# A helical minibinder against a NadR/Ttd14 AAA domain

The starting design was a 71-residue minibinder that rested its first and third helices on a NadR/Ttd14 AAA domain-containing protein from Chloroflexota. None of these binders was made or tested, and all structures and binding effects are predictions.

Target sequence: MTAGRKPRIAIVGPCASGKTVLTGRLRALGYDAHECAQEHSVAPAMWRRITDPDILIYLDATLSTIAQRRQIDWGEEYLAELRRRLRHAREHCDLYIATDGLTPEEVLRRALSFLRDGI

Starting binder: PSEEELKEMFLAYLDRYLAIVKEAKRIGDKELAEETKEELKQLVDDYKLGDPYLHDFHQAASFADSEMANN

Predicted complex (target, then binder):
Amino acid sequence: MTAGRKPRIAIVGPCASGKTVLTGRLRALGYDAHECAQEHSVAPAMWRRITDPDILIYLDATLSTIAQRRQIDWGEEYLAELRRRLRHAREHCDLYIATDGLTPEEVLRRALSFLRDGI
Amino acid sequence: PSEEELKEMFLAYLDRYLAIVKEAKRIGDKELAEETKEELKQLVDDYKLGDPYLHDFHQAASFADSEMANN
Repeated sequence: MTAGRKPRIAIVGPCASGKTVLTGRLRALGYDAHECAQEHSVAPAMWRRITDPDILIYLDATLSTIAQRRQIDWGEEYLAELRRRLRHAREHCDLYIATDGLTPEEVLRRALSFLRDGI
Repeated sequence: PSEEELKEMFLAYLDRYLAIVKEAKRIGDKELAEETKEELKQLVDDYKLGDPYLHDFHQAASFADSEMANN
């Protein structure tokens, strides 16, 4: 960690994984957090190209959880394509959170535990 | 240009844009950052690049705007 600088955090994951909510909550607490739409990107490591983060957090969700949260049935092929675009981030993340069955508050607590312990 | 050549061209322009944003932030030159953003947008427009490229452009621009505001 660079002296006098906040660690830069990137948050990735499939749509409806909660990355927007987590990003906003971390920003409200003063963290330098950025949501990355890696699942829609032309390049596998776009999260690194754009943000070049110190910490990468991957939020995951199963198809059934996504369907429940968005009330939309995307099918397995669409989710597989999103996950293909996320593969590099999944392989390089510092923290992986399966969000199925977790509230936004529980996701935030897990992220904060990692961030405060990993400083 | 082939689809792969367009992708490589876009990524090269994107990398250049992000590098220039870093320098523009260091020296406080917001116009340099804006000029370089417009060059990347012009590439997207000239070659009619589709949604994955437009999404990536907007993400990079949003990040760059955040960086320039935090000077």

Helix 1 of the binder ran from the target's loop residue V42 to a helix bearing M46, R49 and I50. Helix 3 covered the other side of that patch and continued past the target's H34 to R8. Each variant was compared with the parent sequence, meaning the best binder up to that point.

## Helix 1 and the target's M46 and R49

F10Y/L14R/D15Q was predicted to lower affinity sharply. In the parent, F10 and L14 lay against the target's V42 and M46, and D15 formed a salt bridge with its R49. The variant had no reliable pose. Placing arginine near R49 while removing the acid may have been costly, but the substitutions were not separated.

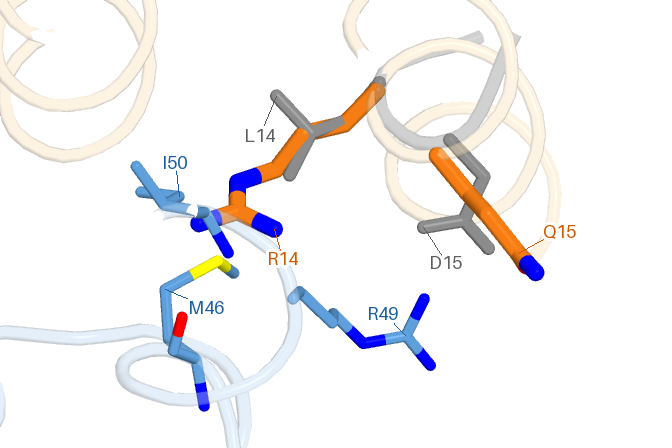
L14R/D15Q overlaid on the parent's pose, with old side chains gray, new ones orange and target M46, R49 and I50 blue. Only one of the repeated predictions is pictured each time, with dashes for its possible hydrogen bonds; the description keeps to bonds found in a majority of the models.

With L14M present, the binder's modelled hold on the target stayed about the same. Methionine gave up leucine's contact with target M46 and only grazed R49, which suggested that a flexible hydrophobic chain could serve here without that contact. The parent was kept.

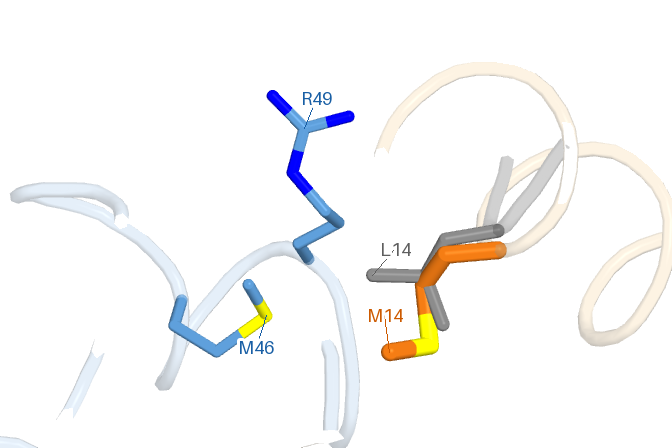
L14M beside target M46 and R49.

F10W/L14I/Y53M greatly weakened predicted binding. It replaced both aromatics on the target's V42 and the leucine on M46, and no dependable pose emerged. The hydrophobic surface may have changed shape too much, though no single substitution could be blamed.

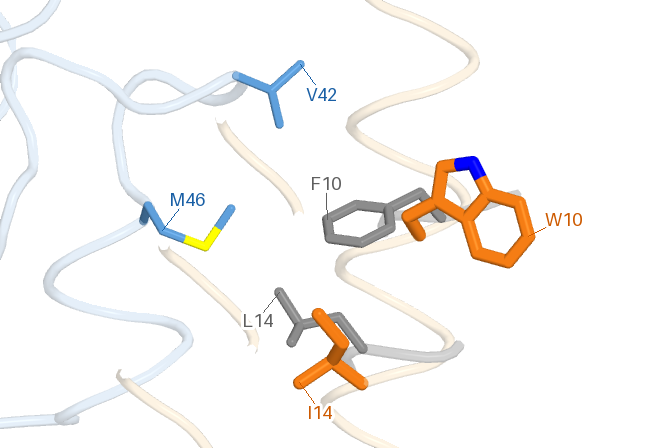
F10W/L14I overlaid on the parent's pose, with target V42 and M46.

For D15E, the computed binding outlook was negative. Glutamate kept the salt bridge to target R49, so the contacts did not explain the drop. Its longer chain may have lost more freedom on pairing.

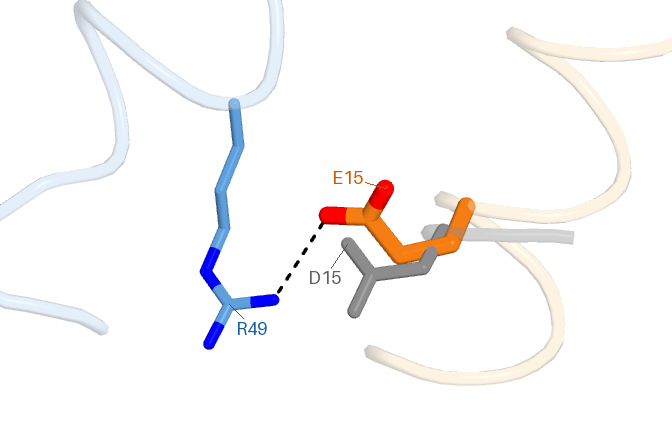
D15E beside target R49.

## The target's H34 and R49

S66A left the binder neither more nor less potent in predicted binding. This helix 3 serine had only brushed the target's H34, and alanine made no lasting contact, so there was apparently little to lose. The parent stood.

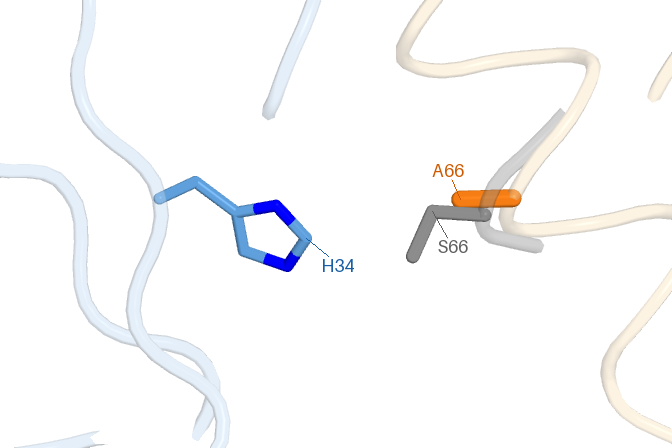
S66A beside target H34.

D15Y lowered predicted affinity. Tyrosine lay against target M46 and R49 in place of the salt bridge, and the binder's L11 shifted from R49 to V42. The added packing seemingly could not make up for the charge pair.

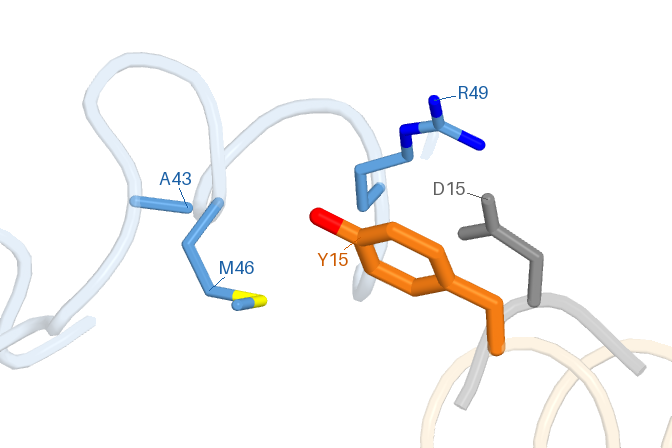
D15Y with target A43, M46 and R49.

## Helix 3 across the target's C36, I50 and H34

With Q59H, the binder's hold was expected to tighten. Glutamine had rested on the target's A37, whereas histidine reached C36 and I50. A flat ring probably fitted better between that loop and helix. This variant became the parent sequence.

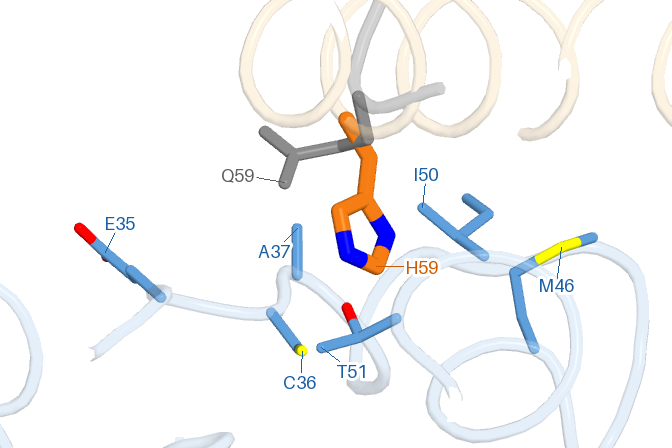
Q59H with target C36, A37 and I50.

What S66Y did to modelled binding was strengthen it. In the current parent, serine had hydrogen-bonded to target R27; tyrosine instead packed against both R27 and H34. Aromatic rings sit well against arginine and histidine, and this one likely covered surface that serine and alanine could not reach. Y66 was carried forward with H59.

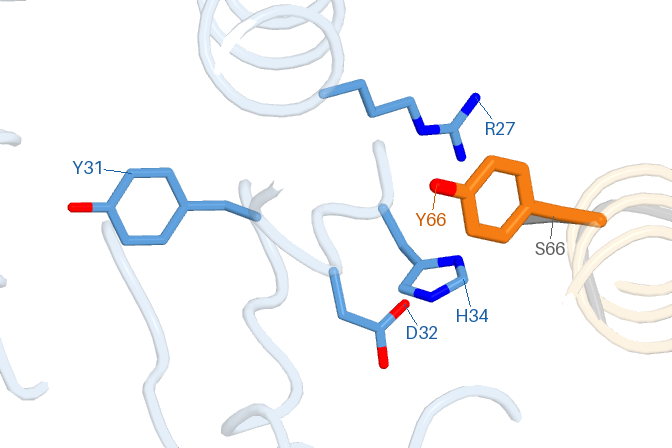
S66Y with target R27, Y31, D32 and H34.

For the reversion H59Q, the predicted outlook was negative. Glutamine returned to target A37 and let go of C36 and I50, supporting the idea that histidine's benefit came from those contacts. H59 stayed.

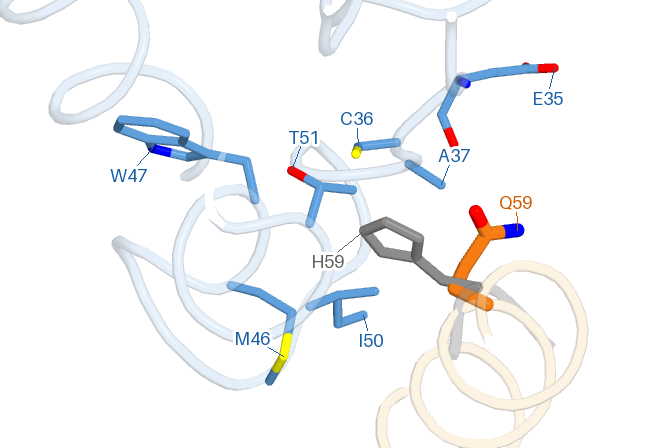
H59Q with target C36, A37 and I50.

## The target's M46 to T51 helix and neighbouring loop

L14V made the binder far less potent in predicted binding. Leucine had touched target M46, and with valine no credible pose was found. Since methionine was tolerated without that contact, a likelier cause was valine's short, beta-branched shape, which fills less space and suits a helix less well.

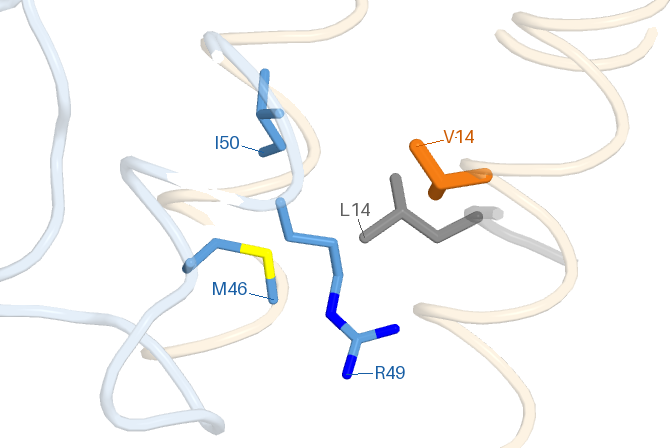
L14V overlaid on the parent's pose, with target M46, R49 and I50.

D15S reduced computed affinity. Serine still hydrogen-bonded to target R49, but a neutral hydroxyl was presumably a poorer partner for arginine than aspartate's carboxylate.

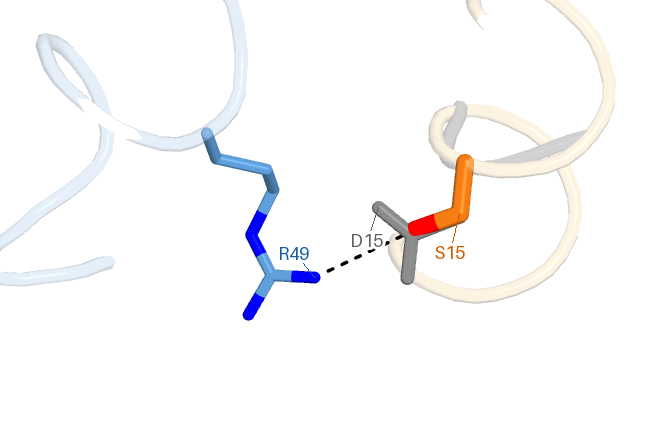
D15S beside target R49.

With F63M in helix 3, the modelled hold loosened. Methionine touched the same target residues as phenylalanine: R8, H34, I50 and T51. Elsewhere, the binder's Y66 traded packing on R27 for a hydrogen bond to D32, and its F10 picked up V42. A flexible chain may have filled the site less snugly than a ring.

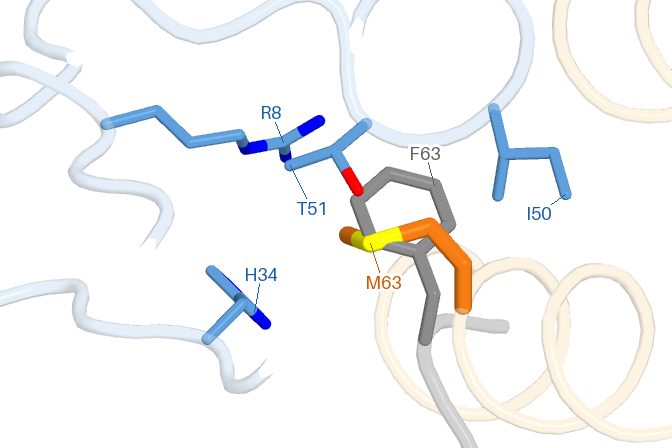
F63M among target R8, H34, I50 and T51.

L14R/D15E/P52L severely weakened predicted binding. The original residues had met the target's M46, R49 and V42, respectively, and the variant could not be placed reliably. D15E had already been unfavorable alone; the shares of the new positive charge and of losing the helix 3 proline remained unknown.

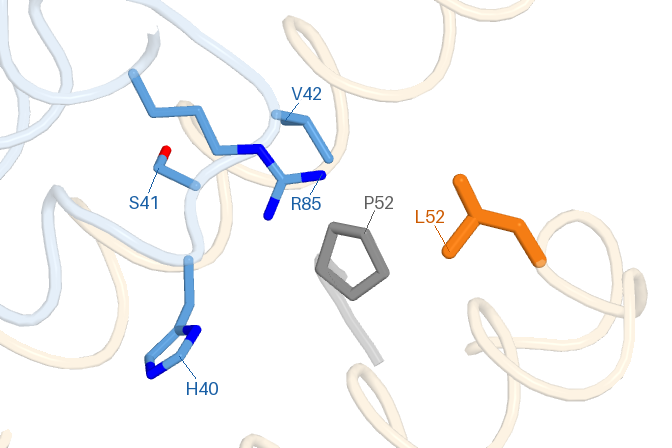
P52L overlaid on the parent's pose, with target H40, S41, V42 and R85.

For L11W, the computed outlook was strongly negative. Tryptophan kept leucine's contact with target R49 and added A43, but the binder's K7 lost both its packing on V42 and its hydrogen bond to that residue's backbone. The bulky ring may have pushed this end of helix 1 off the loop.

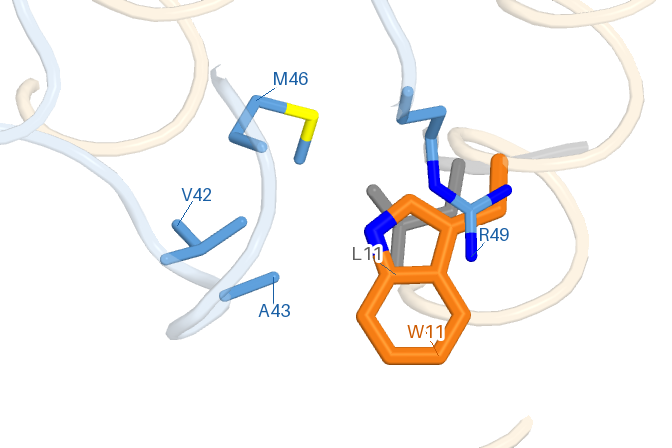
L11W with target V42, A43, M46 and R49.

## The patch around the target's H34, I50 and T51

L40F/H55S/F63Y made the binder more potent in predicted binding. Position 40, in helix 2, made no lasting target contact before or after. S55 only skimmed the target's A37 and H40, where histidine had packed against H40. Y63 kept H34, I50 and T51 but left R8, and the binder's L14 gained R49. The contacts did not show which substitution helped, and all three entered the parent sequence.

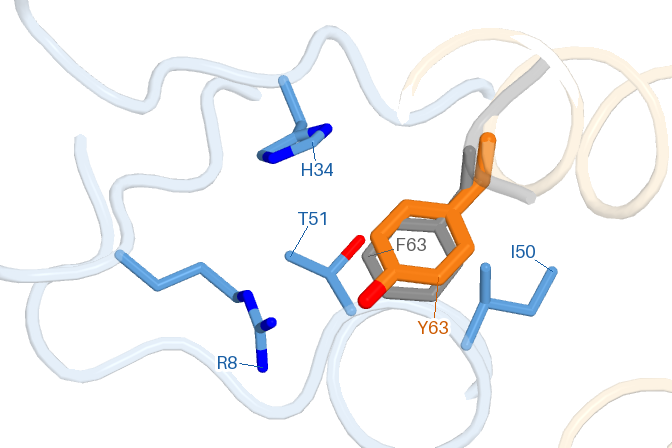
F63Y among target R8, H34, I50 and T51.

Y63V cut predicted affinity sharply. Valine retained only target I50, losing H34 and T51. Taken with the methionine variant, this suggested that the site needed the reach and flat face of an aromatic ring.

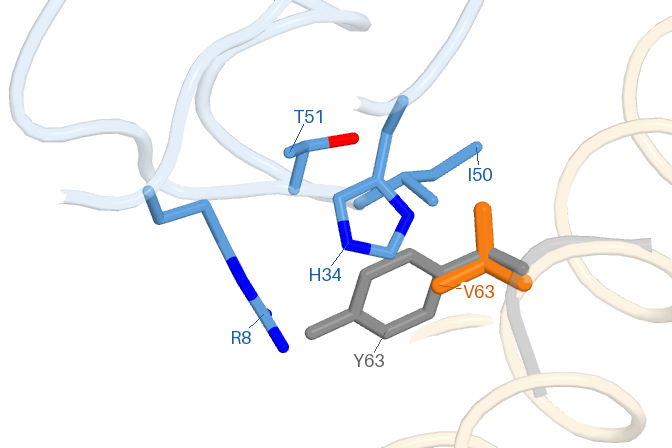
Y63V among target R8, H34, I50 and T51.

## Position 15 and the target's R49

With D15H, the binder's hold was expected to loosen greatly. The acid that paired with target R49 was gone, and no convincing pose remained. The missing charge probably contributed, but did not explain why histidine fared worse than serine or tyrosine had in earlier parents.

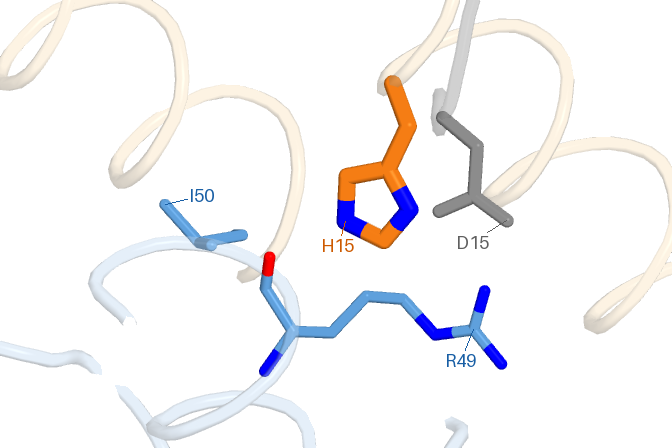
D15H overlaid on the parent's pose, with target R49 and I50.

D15E, tried in the current parent, again weakened modelled binding. The salt bridge to target R49 survived, but the binder's L14 lost its contact with that arginine. Aspartate's shorter reach may have held R49 in a better position, and D15 stayed.

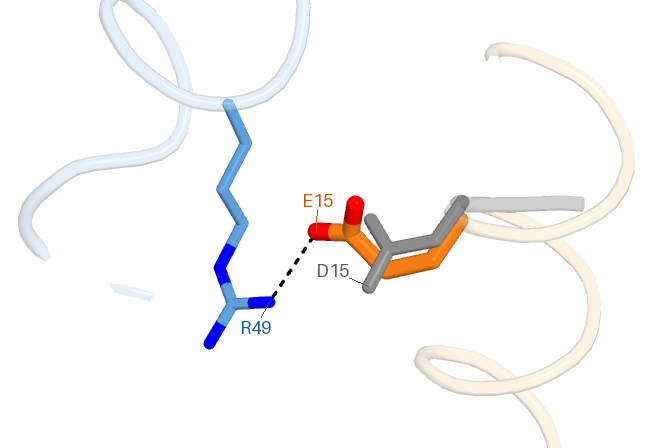
D15E beside target R49.

## What the target wants from a binder

The best design carried L40F/H55S/Q59H/F63Y/S66Y. It was predicted to bind far better than the starting design, and its interface was modelled with confidence.

Final binder: PSEEELKEMFLAYLDRYLAIVKEAKRIGDKELAEETKEEFKQLVDDYKLGDPYLSDFHHAASYADYEMANN

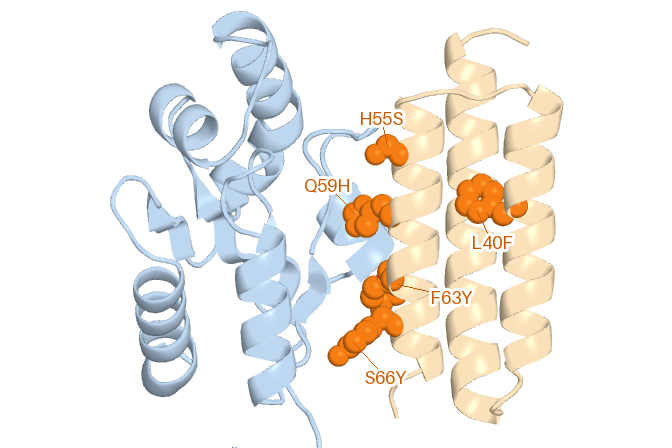
The final complex, with the target pale blue, the binder pale orange and side chains that differ from the start as orange spheres.

On helix 3, the predictions favored rings: histidine at 59 against the target's C36 and I50, tyrosine or phenylalanine at 63 across H34, I50 and T51, and tyrosine at 66 against R27 and H34. On helix 1, they favored aspartate at 15 opposite R49, leucine or methionine at 14, and leucine over tryptophan at 11.

The rest of the interface was not probed one residue at a time. The binder's K7, P52, Y53 and D56 gathered around the target's S41 and V42, with K7 and D56 hydrogen-bonding to the V42 backbone. Its L18 and A60 covered I50, and its E67 paired with R8 despite lying near the like-charged D32.

The predictions argued against valine at 14, tryptophan at 11, glutamine at 59, non-aromatic residues at 63 and every replacement tried for D15, even glutamate. Arginine and isoleucine at 14 were also suspect, though they appeared only alongside other substitutions.